# Antibody Fv variants against a Nostocales RCK C-terminal domain-containing protein

The target was an RCK C-terminal domain-containing protein from Nostocales.

Target sequence: MALGLTSVKITLNSCHCGMVLTTLQLPEKCLVMGIVRDNLLILASAEPIIWYGDYVLAIALSQALVPALKVALNKKHPIHYSHKECFIKNLTIRQ

Starting Fv: VH: QVQLVQSGAEVKKPGASVKVSCKASGYTSIFDAIHWVRQAPGQGLEWMGYILTFVGLTKYHQNFKDRVTMTRDTSISTAYMELSRLRSDDTAVYYCARPDVESQNLNVMAYWGQGTTVTVSS VL: DIVMSQSPSSLSASVGDRVTITCKSSQSLLYSYNGKNGLAWYQQKPGKSPKLLIYWASTRQSGVPDRFSGSGSGTDFTLTISSLQPEDFATYYCQQAYSPSTFGQGTKLEIK

Backbone model:
């Protein structure tokens, strides 16, 4: 069974900005492994706070799960709705 | 023990391309990166870019981004660097290098290949 | 690019001497996340690949003799060889490991 390795760059409008990496809600059988920040590898075990410009590194336990994993990692503020939700979480974590 | 073994010397004419390989042994980390660094005769070290071998993420130095392609084949633990539209000033020794995961810095080049001499002459 | 400037360009010293080589970066190399500086030092002998000596400005790579030490922070860094040995004849490079990546121009150490 081949693992699905992937990475996603975090943008300013990402819902994940300000969240602790290990608290991300991912599809079943998907795991975060760490982030790359300014070419620094930070393992998930260090529980880093996600910031824009980070690359989140993740595994899906099968290749078929990679599209769903990428969607979850790319979750962004919709213009009309979840901006406040992501802002509240980011503000709380950054405190 | 980690070893990086590169393909042999190449002689090319201007305008051609060269593809250098770098085979890693002891290669088990999914965070591994392979950097490519060149050194012209009598000159210093020039970083060209890297590839994260298991996810395929690449980063190229601006001076090479239009001419370089870095790839890998994980089934044989091998990374490749291809440089196109060669010029005489591309004559250099080309090194592959990788970080040690324990450093937790992808730019720290703990292990180096033996180098591949590429000569570009008319 | 972050420009890395080494000094001196070359130097001669005797076995047993204390030798220092300096490296300056055009920008701070401090990672705010961990408080460490993304600076490495390499040794290269003629016809050989570079060998990593120091990373994170002051951490010795495994197998590197303890006569090699690194110090400095921000933009100013120093490699020190506390008691020079005959096998230390080489060219030394600093490297910023903060962003995609730049080397100093090198310092040639000759032993007399």
């Amino acid at each position: 069974m081949a693992l699905g390795l992937t990475s996603v760059k975090i943008t300013l409008n990402s819902c994940h900005c300000g969240m602790v990496l290990t608290t991300l809600q991912l599809p079943e059988k998907c795991l975060v492994m760490g982030i790359v920040r300014d070419n620094l590898l930070i393992l998930a075990s260090a529980e880093p706070i996600i910031w824009y410009g980070d690359y989140v590194l993740a595994i899906a336990l099968s290749q078929a799960l990679v599209p769903a994993l990428k969607v979850a990692l790319n979750k962004k503020h919709p213009i009309h709705y979840s901006h406040k939700e992501c802002f509240i979480k980011n503000l709380t974590i950054r405190q | 023990q980690v070893q990086l073994v590169q393909s042999g010397a190449e002689v090319k004419k201007p305008g051609a391309s060269v593809k250098v390989s770098c085979k890693a042994s002891g290669y088990t980390s999914i965070f591994d990166a392979i950097h490519w660094v060149r050194q012209a005769p009598g000159q210093g070290l020039e970083w060209m870019g890297y590839i994260l071998t298991f996810v395929g993420l690449t980063k190229y130095h601006q001076n090479f981004k239009d001419r370089v392609t870095m790839t890998r084949d994980t089934s044989i633990s091998t990374a490749y660097m291809e440089l196109s539209r060669l010029r005489s000033d591309d004559t250099a020794v080309y090194y592959c290098a990788r970080p040690d995961v324990e450093s937790q810095n992808l730019n720290v080049m703990a292990y180096w290949g033996q180098g591949t001499t590429v000569t570009v002459s008319s | 690019d972050i420009v890395m400037s080494q000094s001196p360009s070359s130097l001669s010293a005797s076995v047993g001497d204390r030798v220092t080589i300096t490296c300056k970066s055009s920008q701070s190399l401090l990672y705010s996340y961990n408080g460490k500086n993304g600076l490495a030092w390499y040794q290269q002998k003629p016809g050989k690949s570079p060998k990593l000596l120091i990373y994170w400005a002051s951490t010795r790579q495994s197998g590197v003799p303890d006569r090699f030490s690194g110090s400095g922070s921000g933009t100013d860094f120093t490699l020190t060889i506390s008691s020079l040995q005959p096998e230390d004849f080489a060219t030394y490079y600093c490297q910023q490991a903060y962003s995609p990546s730049t080397f100093g121009q090198g310092t040639k150490l000759e032993i007399k």

All structures and effects on binding described here were predicted computationally, and none was measured in an experiment.

## The VH loops and the target's strands

Trial 1 combined VH F54G in CDR-H2 with VH Q104R in CDR-H3 (numbering is sequential along each chain). Neither original residue had assignable contacts, because the starting Fv could not be placed reliably on the target. The pair was predicted to improve binding and became the reference, the design on which further edits were made. VH Gly54 grazed target Leu5, while VH Arg104 lay against target Leu43 and formed a backbone-to-backbone hydrogen bond with target Leu41. Removing a bulky ring may have let the loops settle, but the two edits were not tested separately.

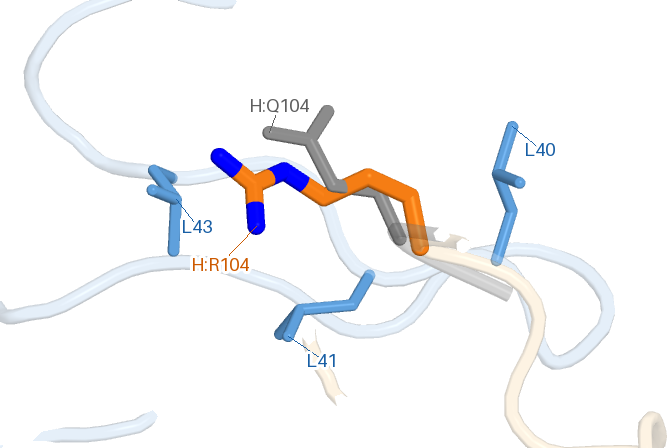
VH Q104R beside target Leu40, Leu41 and Leu43, with the old side chain in gray, the new one in orange and target residues in blue. The close-ups each come from a single predicted structure, whose polar contacts are dashed; only those that persist from model to model count as bonds in the text.

Trial 2 made VH V55L, lengthening a valine that rested on the target strand formed by Leu5, Thr6 and Ser7. The edit was predicted to be strongly deleterious and was dropped. The variant had no well-defined binding mode, which suggested that this spot suits a short, beta-branched side chain better than a longer one.

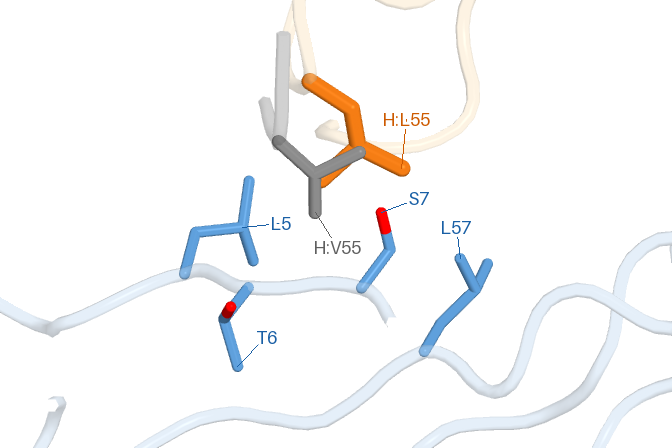
VH V55L with target Leu5, Thr6, Ser7 and Leu57.

Trial 3 paired VH F31W with VL Y33F. In CDR-H1, Phe31 had sat among target Met33, Leu41, Leu43 and Leu57, and in CDR-L1, Tyr33 had covered target Leu40 and Ile42. This variant was predicted to bind worse, so the reference stood. Its placement was uncertain. The larger indole may have crowded the hydrophobic patch, although loss of the tyrosine hydroxyl could also have contributed.

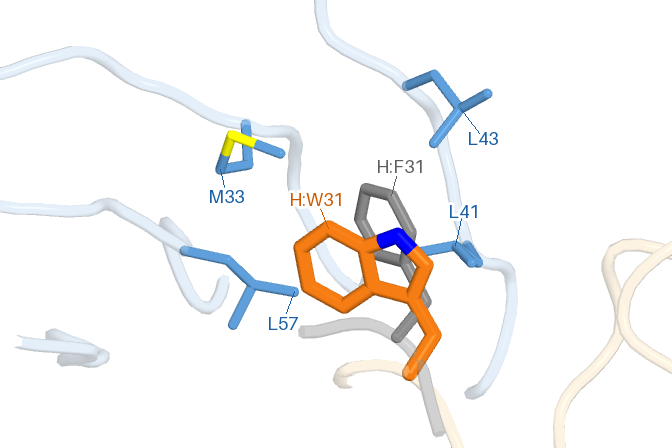
VH F31W with target Met33, Leu41, Leu43 and Leu57.

Trial 4 introduced VH G54V where the glycine had only brushed target Leu5. Binding was predicted to be severely impaired, and glycine was retained. No dependable pose emerged. Valine branches close to the backbone and may have disfavored a loop conformation that glycine adopts easily.

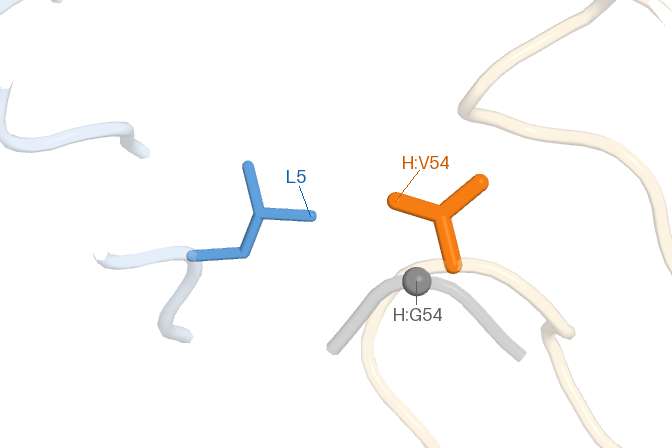
VH G54V next to target Leu5.

In trial 5, VH L106Q replaced a CDR-H3 leucine that contacted target Val36 and Asn39 and shared a main-chain hydrogen bond with the latter. The prediction was for much worse binding, and the edit was discarded. The glutamine's contacts could not be established. Since glutamine offers the same backbone groups, the likelier cause was a polar amide in place of a nonpolar side chain beside target Val36.

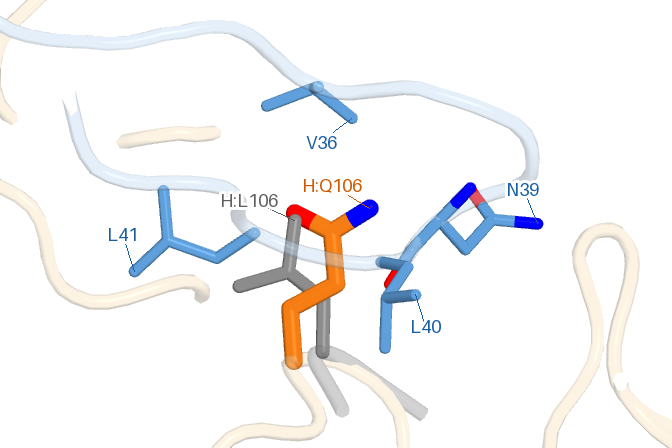
VH L106Q, overlaid on the reference pose, with target Val36, Asn39, Leu40 and Leu41.

Trial 6 tested VH G54E with VH N105G. Both old residues made only glancing contact, the glycine with target Leu5 and the asparagine with target Asn39 and Leu40. Together the edits were predicted to be highly deleterious, and neither was kept. The complex was no longer clearly defined. A charge beside a leucine or a more flexible CDR-H3 could each have been responsible.

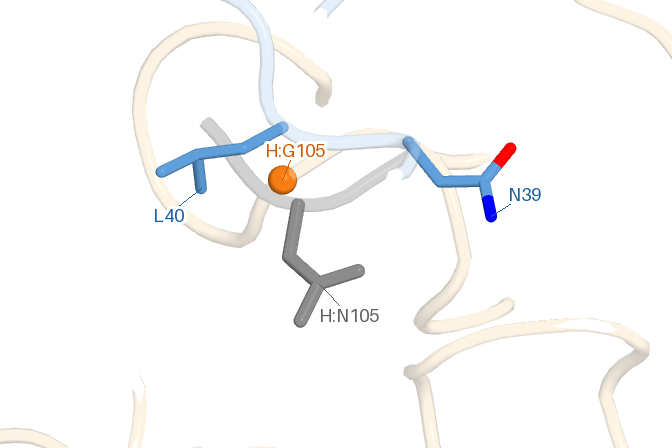
VH N105G, overlaid on the reference pose, with target Asn39 and Leu40.

Trial 7 combined VH I30F and VH L52Y. The isoleucine had nestled against target Leu5, Met33 and Leu57, while the leucine just reached target Val36 and Leu57. The variant was predicted to bind far worse and was set aside. It lacked a reliable pose, possibly because one or both rigid rings exceeded the space available to the aliphatic residues.

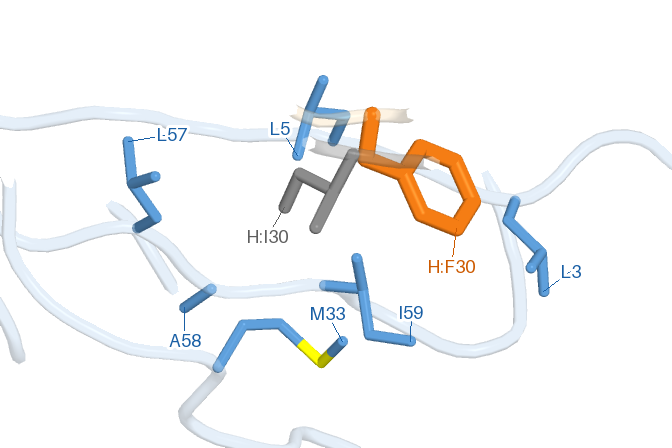
VH I30F with target Leu3, Leu5, Met33, Leu57, Ala58 and Ile59.

Trial 8 joined VH L57Y to VH N105S. VH Leu57 had leaned on target Tyr55, and VH Asn105 had skimmed target Asn39 and Leu40. A large loss of binding was predicted, leaving the reference unchanged. With no trustworthy pose, contacts could not explain the result. Both variants lacking VH Asn105 fared badly, hinting at a role in loop shape, but each carried a second edit.

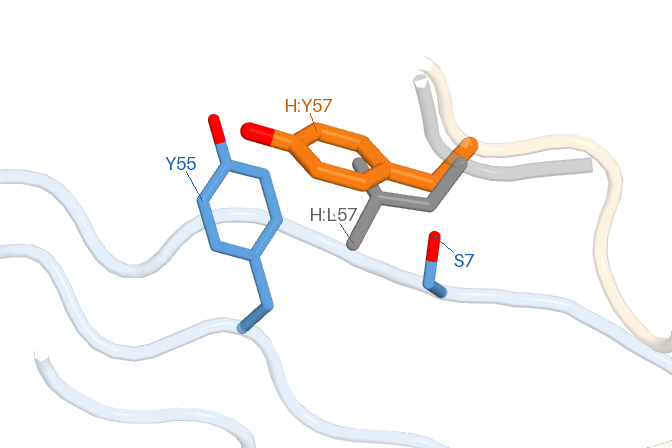
VH L57Y, overlaid on the reference pose, with target Ser7 and Tyr55.

## CDR-L3 and CDR-H3 around target Asn39

Trial 9 made VL P100G in CDR-L3, where the proline had been in marginal contact with the target loop residue Asn39. The edit was predicted to be beneficial and entered the reference. The backbone of VL Gly100 now hydrogen-bonded to target Asn39, plausibly because glycine has the amide hydrogen and flexibility that proline lacks.

The surrounding interface also shifted. VH Phe31 reached target Gly34, and VH Val101 and Leu106 met target Leu41. VH Leu106 lost its packing against target Asn39, and hydrogen bonds disappeared between VH Tyr50 and target Asn39 and between VL Tyr31 and the backbone of target Asp38.

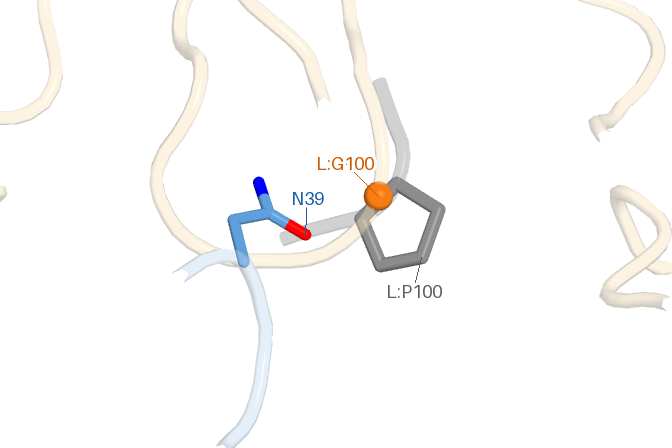
VL P100G next to target Asn39.

Trial 10 brought together VH R104L and VH N107G. The arginine had contacted target Leu43 and paired with target Leu41 through the backbone, while the asparagine had pressed against target Asn39. The variant was predicted to bind far better and became the new reference. VH Leu104 kept the arginine's interactions and added packing against target Leu41, which VH Val101 relinquished. VH Gly107 scarcely met target Asn39, but VL Tyr98 gained a main-chain hydrogen bond with that residue, and VL Tyr31 settled against target Asp38. Leucine probably suited the nonpolar strand, and glycine may have made room for the target loop to engage VL.

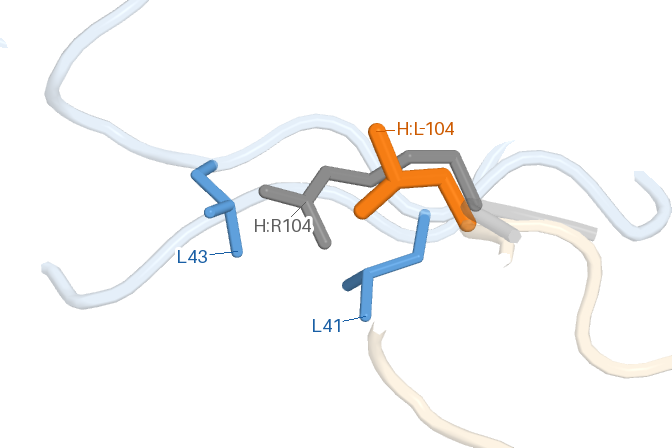
VH R104L with target Leu41 and Leu43.

Trial 11 applied VH G107N alone, restoring asparagine where the glycine had lightly touched target Asn39. This was predicted to impair binding sharply, so glycine stayed. VH Asn107 again pressed on target Asn39, and VL Tyr31 lost both its contact with target Asp38 and its hydrogen bond to the target Asn39 backbone. VL Tyr98 still bonded to target Asn39, but no longer backbone to backbone. The reversal isolated a large contribution from VH Gly107, apparently because a side chain here disturbs the seating of the target loop against VL.

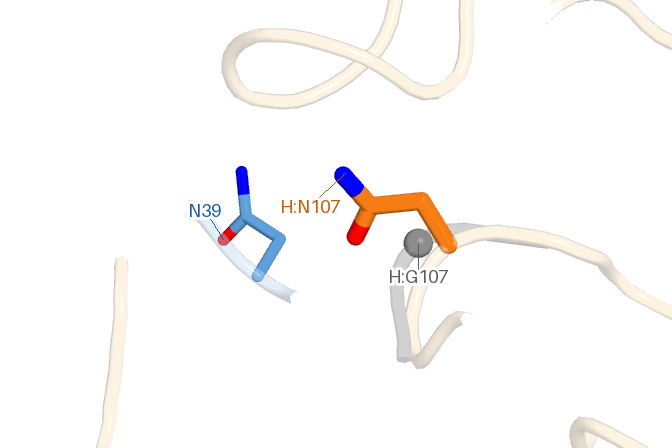
VH G107N next to target Asn39.

## CDR-H1, CDR-H2 and neighboring loops

Trial 12 placed VH V55T against target Leu5, Thr6 and Ser7, the valine's partners. The edit was predicted to be neutral and was not adopted. Threonine preserved the same contacts. Set beside the leucine result, this implied that a compact, branched shape mattered more here than strict hydrophobicity.

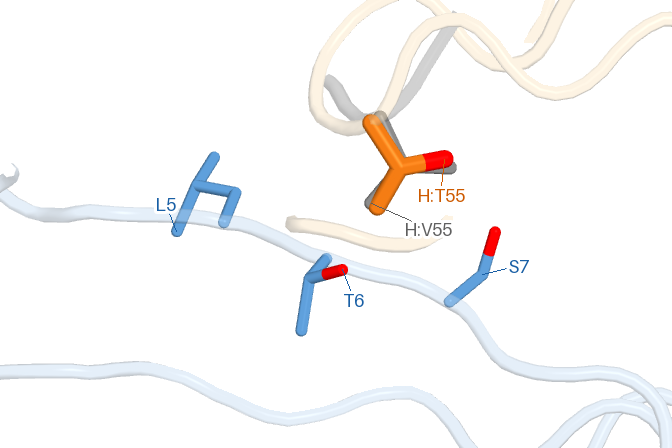
VH V55T with target Leu5, Thr6 and Ser7.

Trial 13 combined VH I30L with VH G107Y. In the reference, the isoleucine contacted target Leu5, Met33, Leu57 and Ala58, and the glycine grazed target Asn39. The pair was predicted to be strongly deleterious and was rejected. VH Leu30 retained only target Leu5 and Met33, while VH Tyr107 lay against target Asn39. VH Lys59 and Asn105 gained packing with target Tyr55 and Leu40, respectively. However, VH Phe31 lost its packing with target Gly34, VH Leu104 with target Leu41, and VL Tyr31 with target Asp38. Renewed bulk at VH position 107 was a likely cause, though a poorer fit at VH position 30 may have added to it.

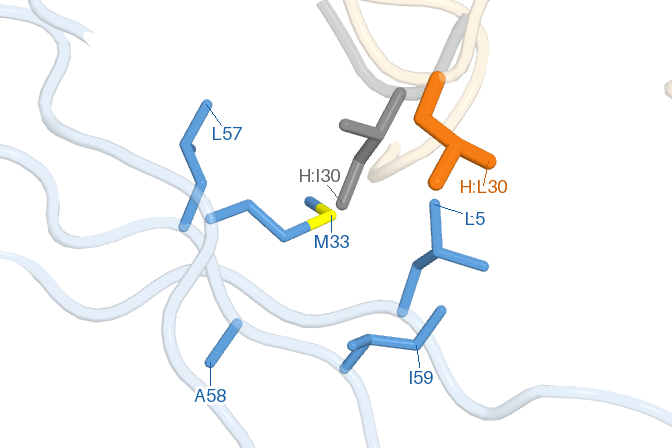
VH I30L with target Leu5, Met33, Leu57, Ala58 and Ile59.

In trial 14, VH Y50S shortened a tyrosine at the fringe of target Asp38 and Asn39. Predicted binding was essentially unchanged, and the reference was kept. Serine made no persistent target contact. The ring seemed dispensable in this background, consistent with the earlier loss of its hydrogen bond.

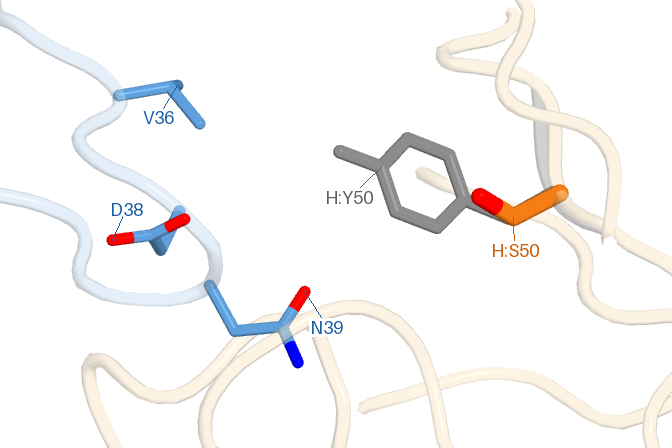
VH Y50S with target Val36, Asp38 and Asn39.

Trial 15 paired VH L52I with VL Q61E. The leucine had brushed target Val36 and Leu57, whereas the CDR-L2 glutamine had no stable target partner. The predicted effect was neutral, and neither edit was carried forward. VH Ile52 made the same light contacts and VL Glu61 remained unengaged, which probably explained the tolerance.

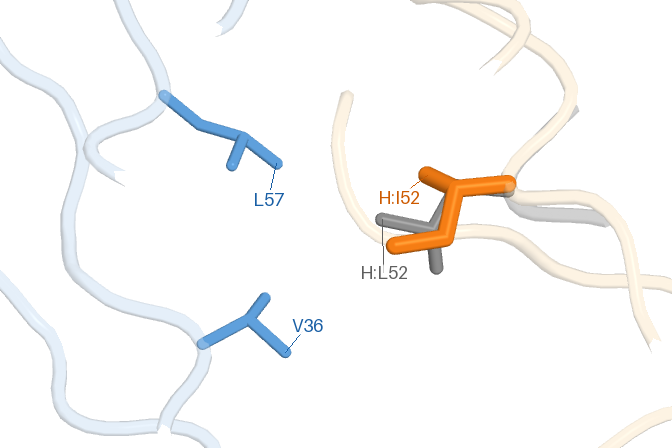
VH L52I with target Val36 and Leu57.

Trial 16 made VH L52V and VH G54Q, at a leucine just touching target Val36 and Leu57 and a glycine just touching target Leu5. The variant was predicted to bind about as well as the reference, which it did not replace. VH Val52 grazed only target Leu57, VH Gln54 rested on target Leu5, and VH Val55 gained contact with target Leu57. Glycine was therefore not obligatory at VH position 54. Glutamine may have fitted because it is uncharged and lacks a beta branch, although the smaller neighbor or the edits accepted in trials 9 and 10 could have helped.

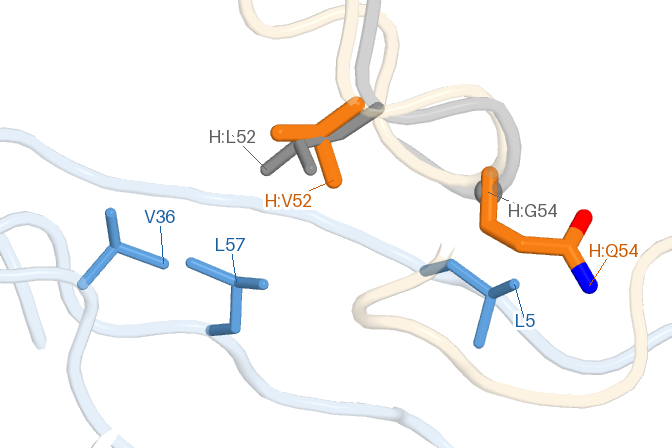
VH L52V and VH G54Q with target Leu5, Val36 and Leu57.

Trial 17 introduced VH F31V, removing a ring that spanned target Met33, Gly34, Leu41, Leu43 and Leu57. The edit was predicted to impair binding, and phenylalanine was retained. Valine reached only target Leu41 and Leu57, and VH Ile30 lost its contact with the latter. The smaller side chain apparently left the hydrophobic patch underfilled.

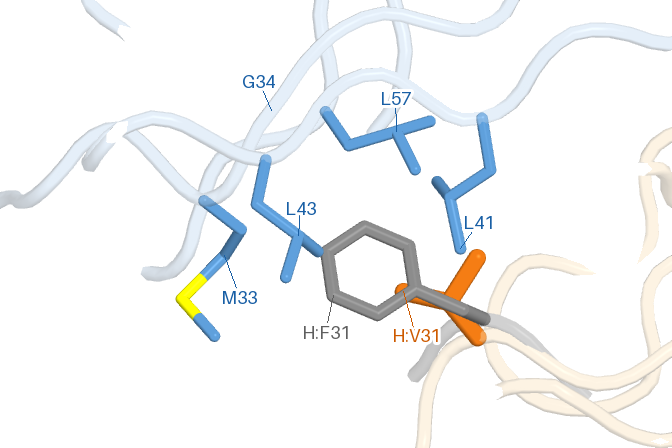
VH F31V with target Met33, Gly34, Leu41, Leu43 and Leu57.

## CDR-L1 at target Leu40 and Ile42

Trial 18 tested VL Y33R, where the tyrosine lay across target Leu40 and Ile42. It was predicted to be neutral, and the reference stood. Arginine kept both contacts, presumably through its aliphatic stem. Its positive charge came close to target Arg37, with no evident net penalty.

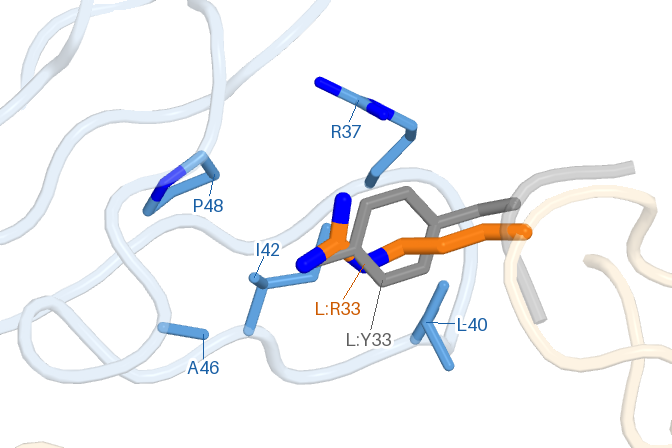
VL Y33R with target Arg37, Leu40, Ile42, Ala46 and Pro48.

## The interface as a whole

The best design in the series was the variant from trial 10. It differed from the start by VH F54G, VH Q104L, VH N107G and VL P100G, had a confidently modelled interface, and was predicted to bind far better than the starting Fv.

Final Fv: VH: QVQLVQSGAEVKKPGASVKVSCKASGYTSIFDAIHWVRQAPGQGLEWMGYILTGVGLTKYHQNFKDRVTMTRDTSISTAYMELSRLRSDDTAVYYCARPDVESLNLGVMAYWGQGTTVTVSS VL: DIVMSQSPSSLSASVGDRVTITCKSSQSLLYSYNGKNGLAWYQQKPGKSPKLLIYWASTRQSGVPDRFSGSGSGTDFTLTISSLQPEDFATYYCQQAYSGSTFGQGTKLEIK

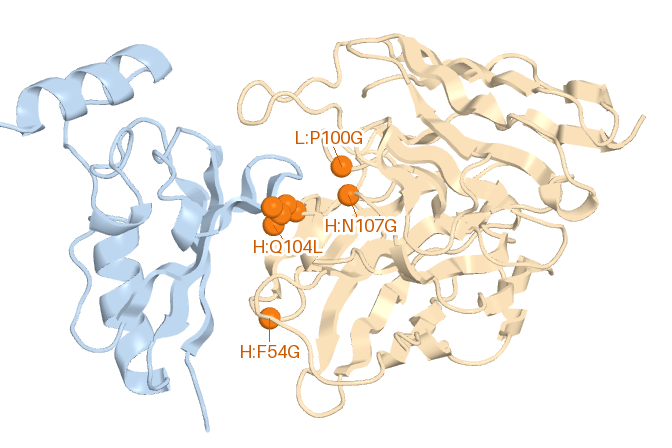
The whole final complex, with the target in pale blue, the Fv in pale orange and side chains that differ from the start as orange spheres.

On the target's strands, the predictions favored closely sized, mostly nonpolar side chains. VH Ile30 and Phe31 covered the patch around target Met33 and Leu57, valine or threonine suited VH position 55, and VH Leu57 met target Tyr55. VH Leu104 and Leu106 combined hydrophobic packing with main-chain hydrogen bonds to target Leu41 and Asn39, respectively. VL Tyr31, Tyr33 and Trp56 gathered around target Leu40, with arginine tolerated at VL position 33.

At the target's Asn39 loop, the predictions favored clearance and accessible backbone groups. That meant glycine at VH position 107 and VL position 100, with hydrogen bonds from VL Tyr31 and from the backbones of VL Ala97, Tyr98 and Gly100. The lightly engaged VH position 50 accepted serine, and VH position 52 accepted other aliphatic residues.

Single edits argued against valine at VH positions 31 and 54, leucine at VH 55, a polar amide at VH 106 and added bulk at VH 107. Less certainly, because the edits came in pairs, the predictions also disfavored new or larger rings at VH 30, 31, 52 and 57, a negative charge at VH 54, and replacement of VH Asn105.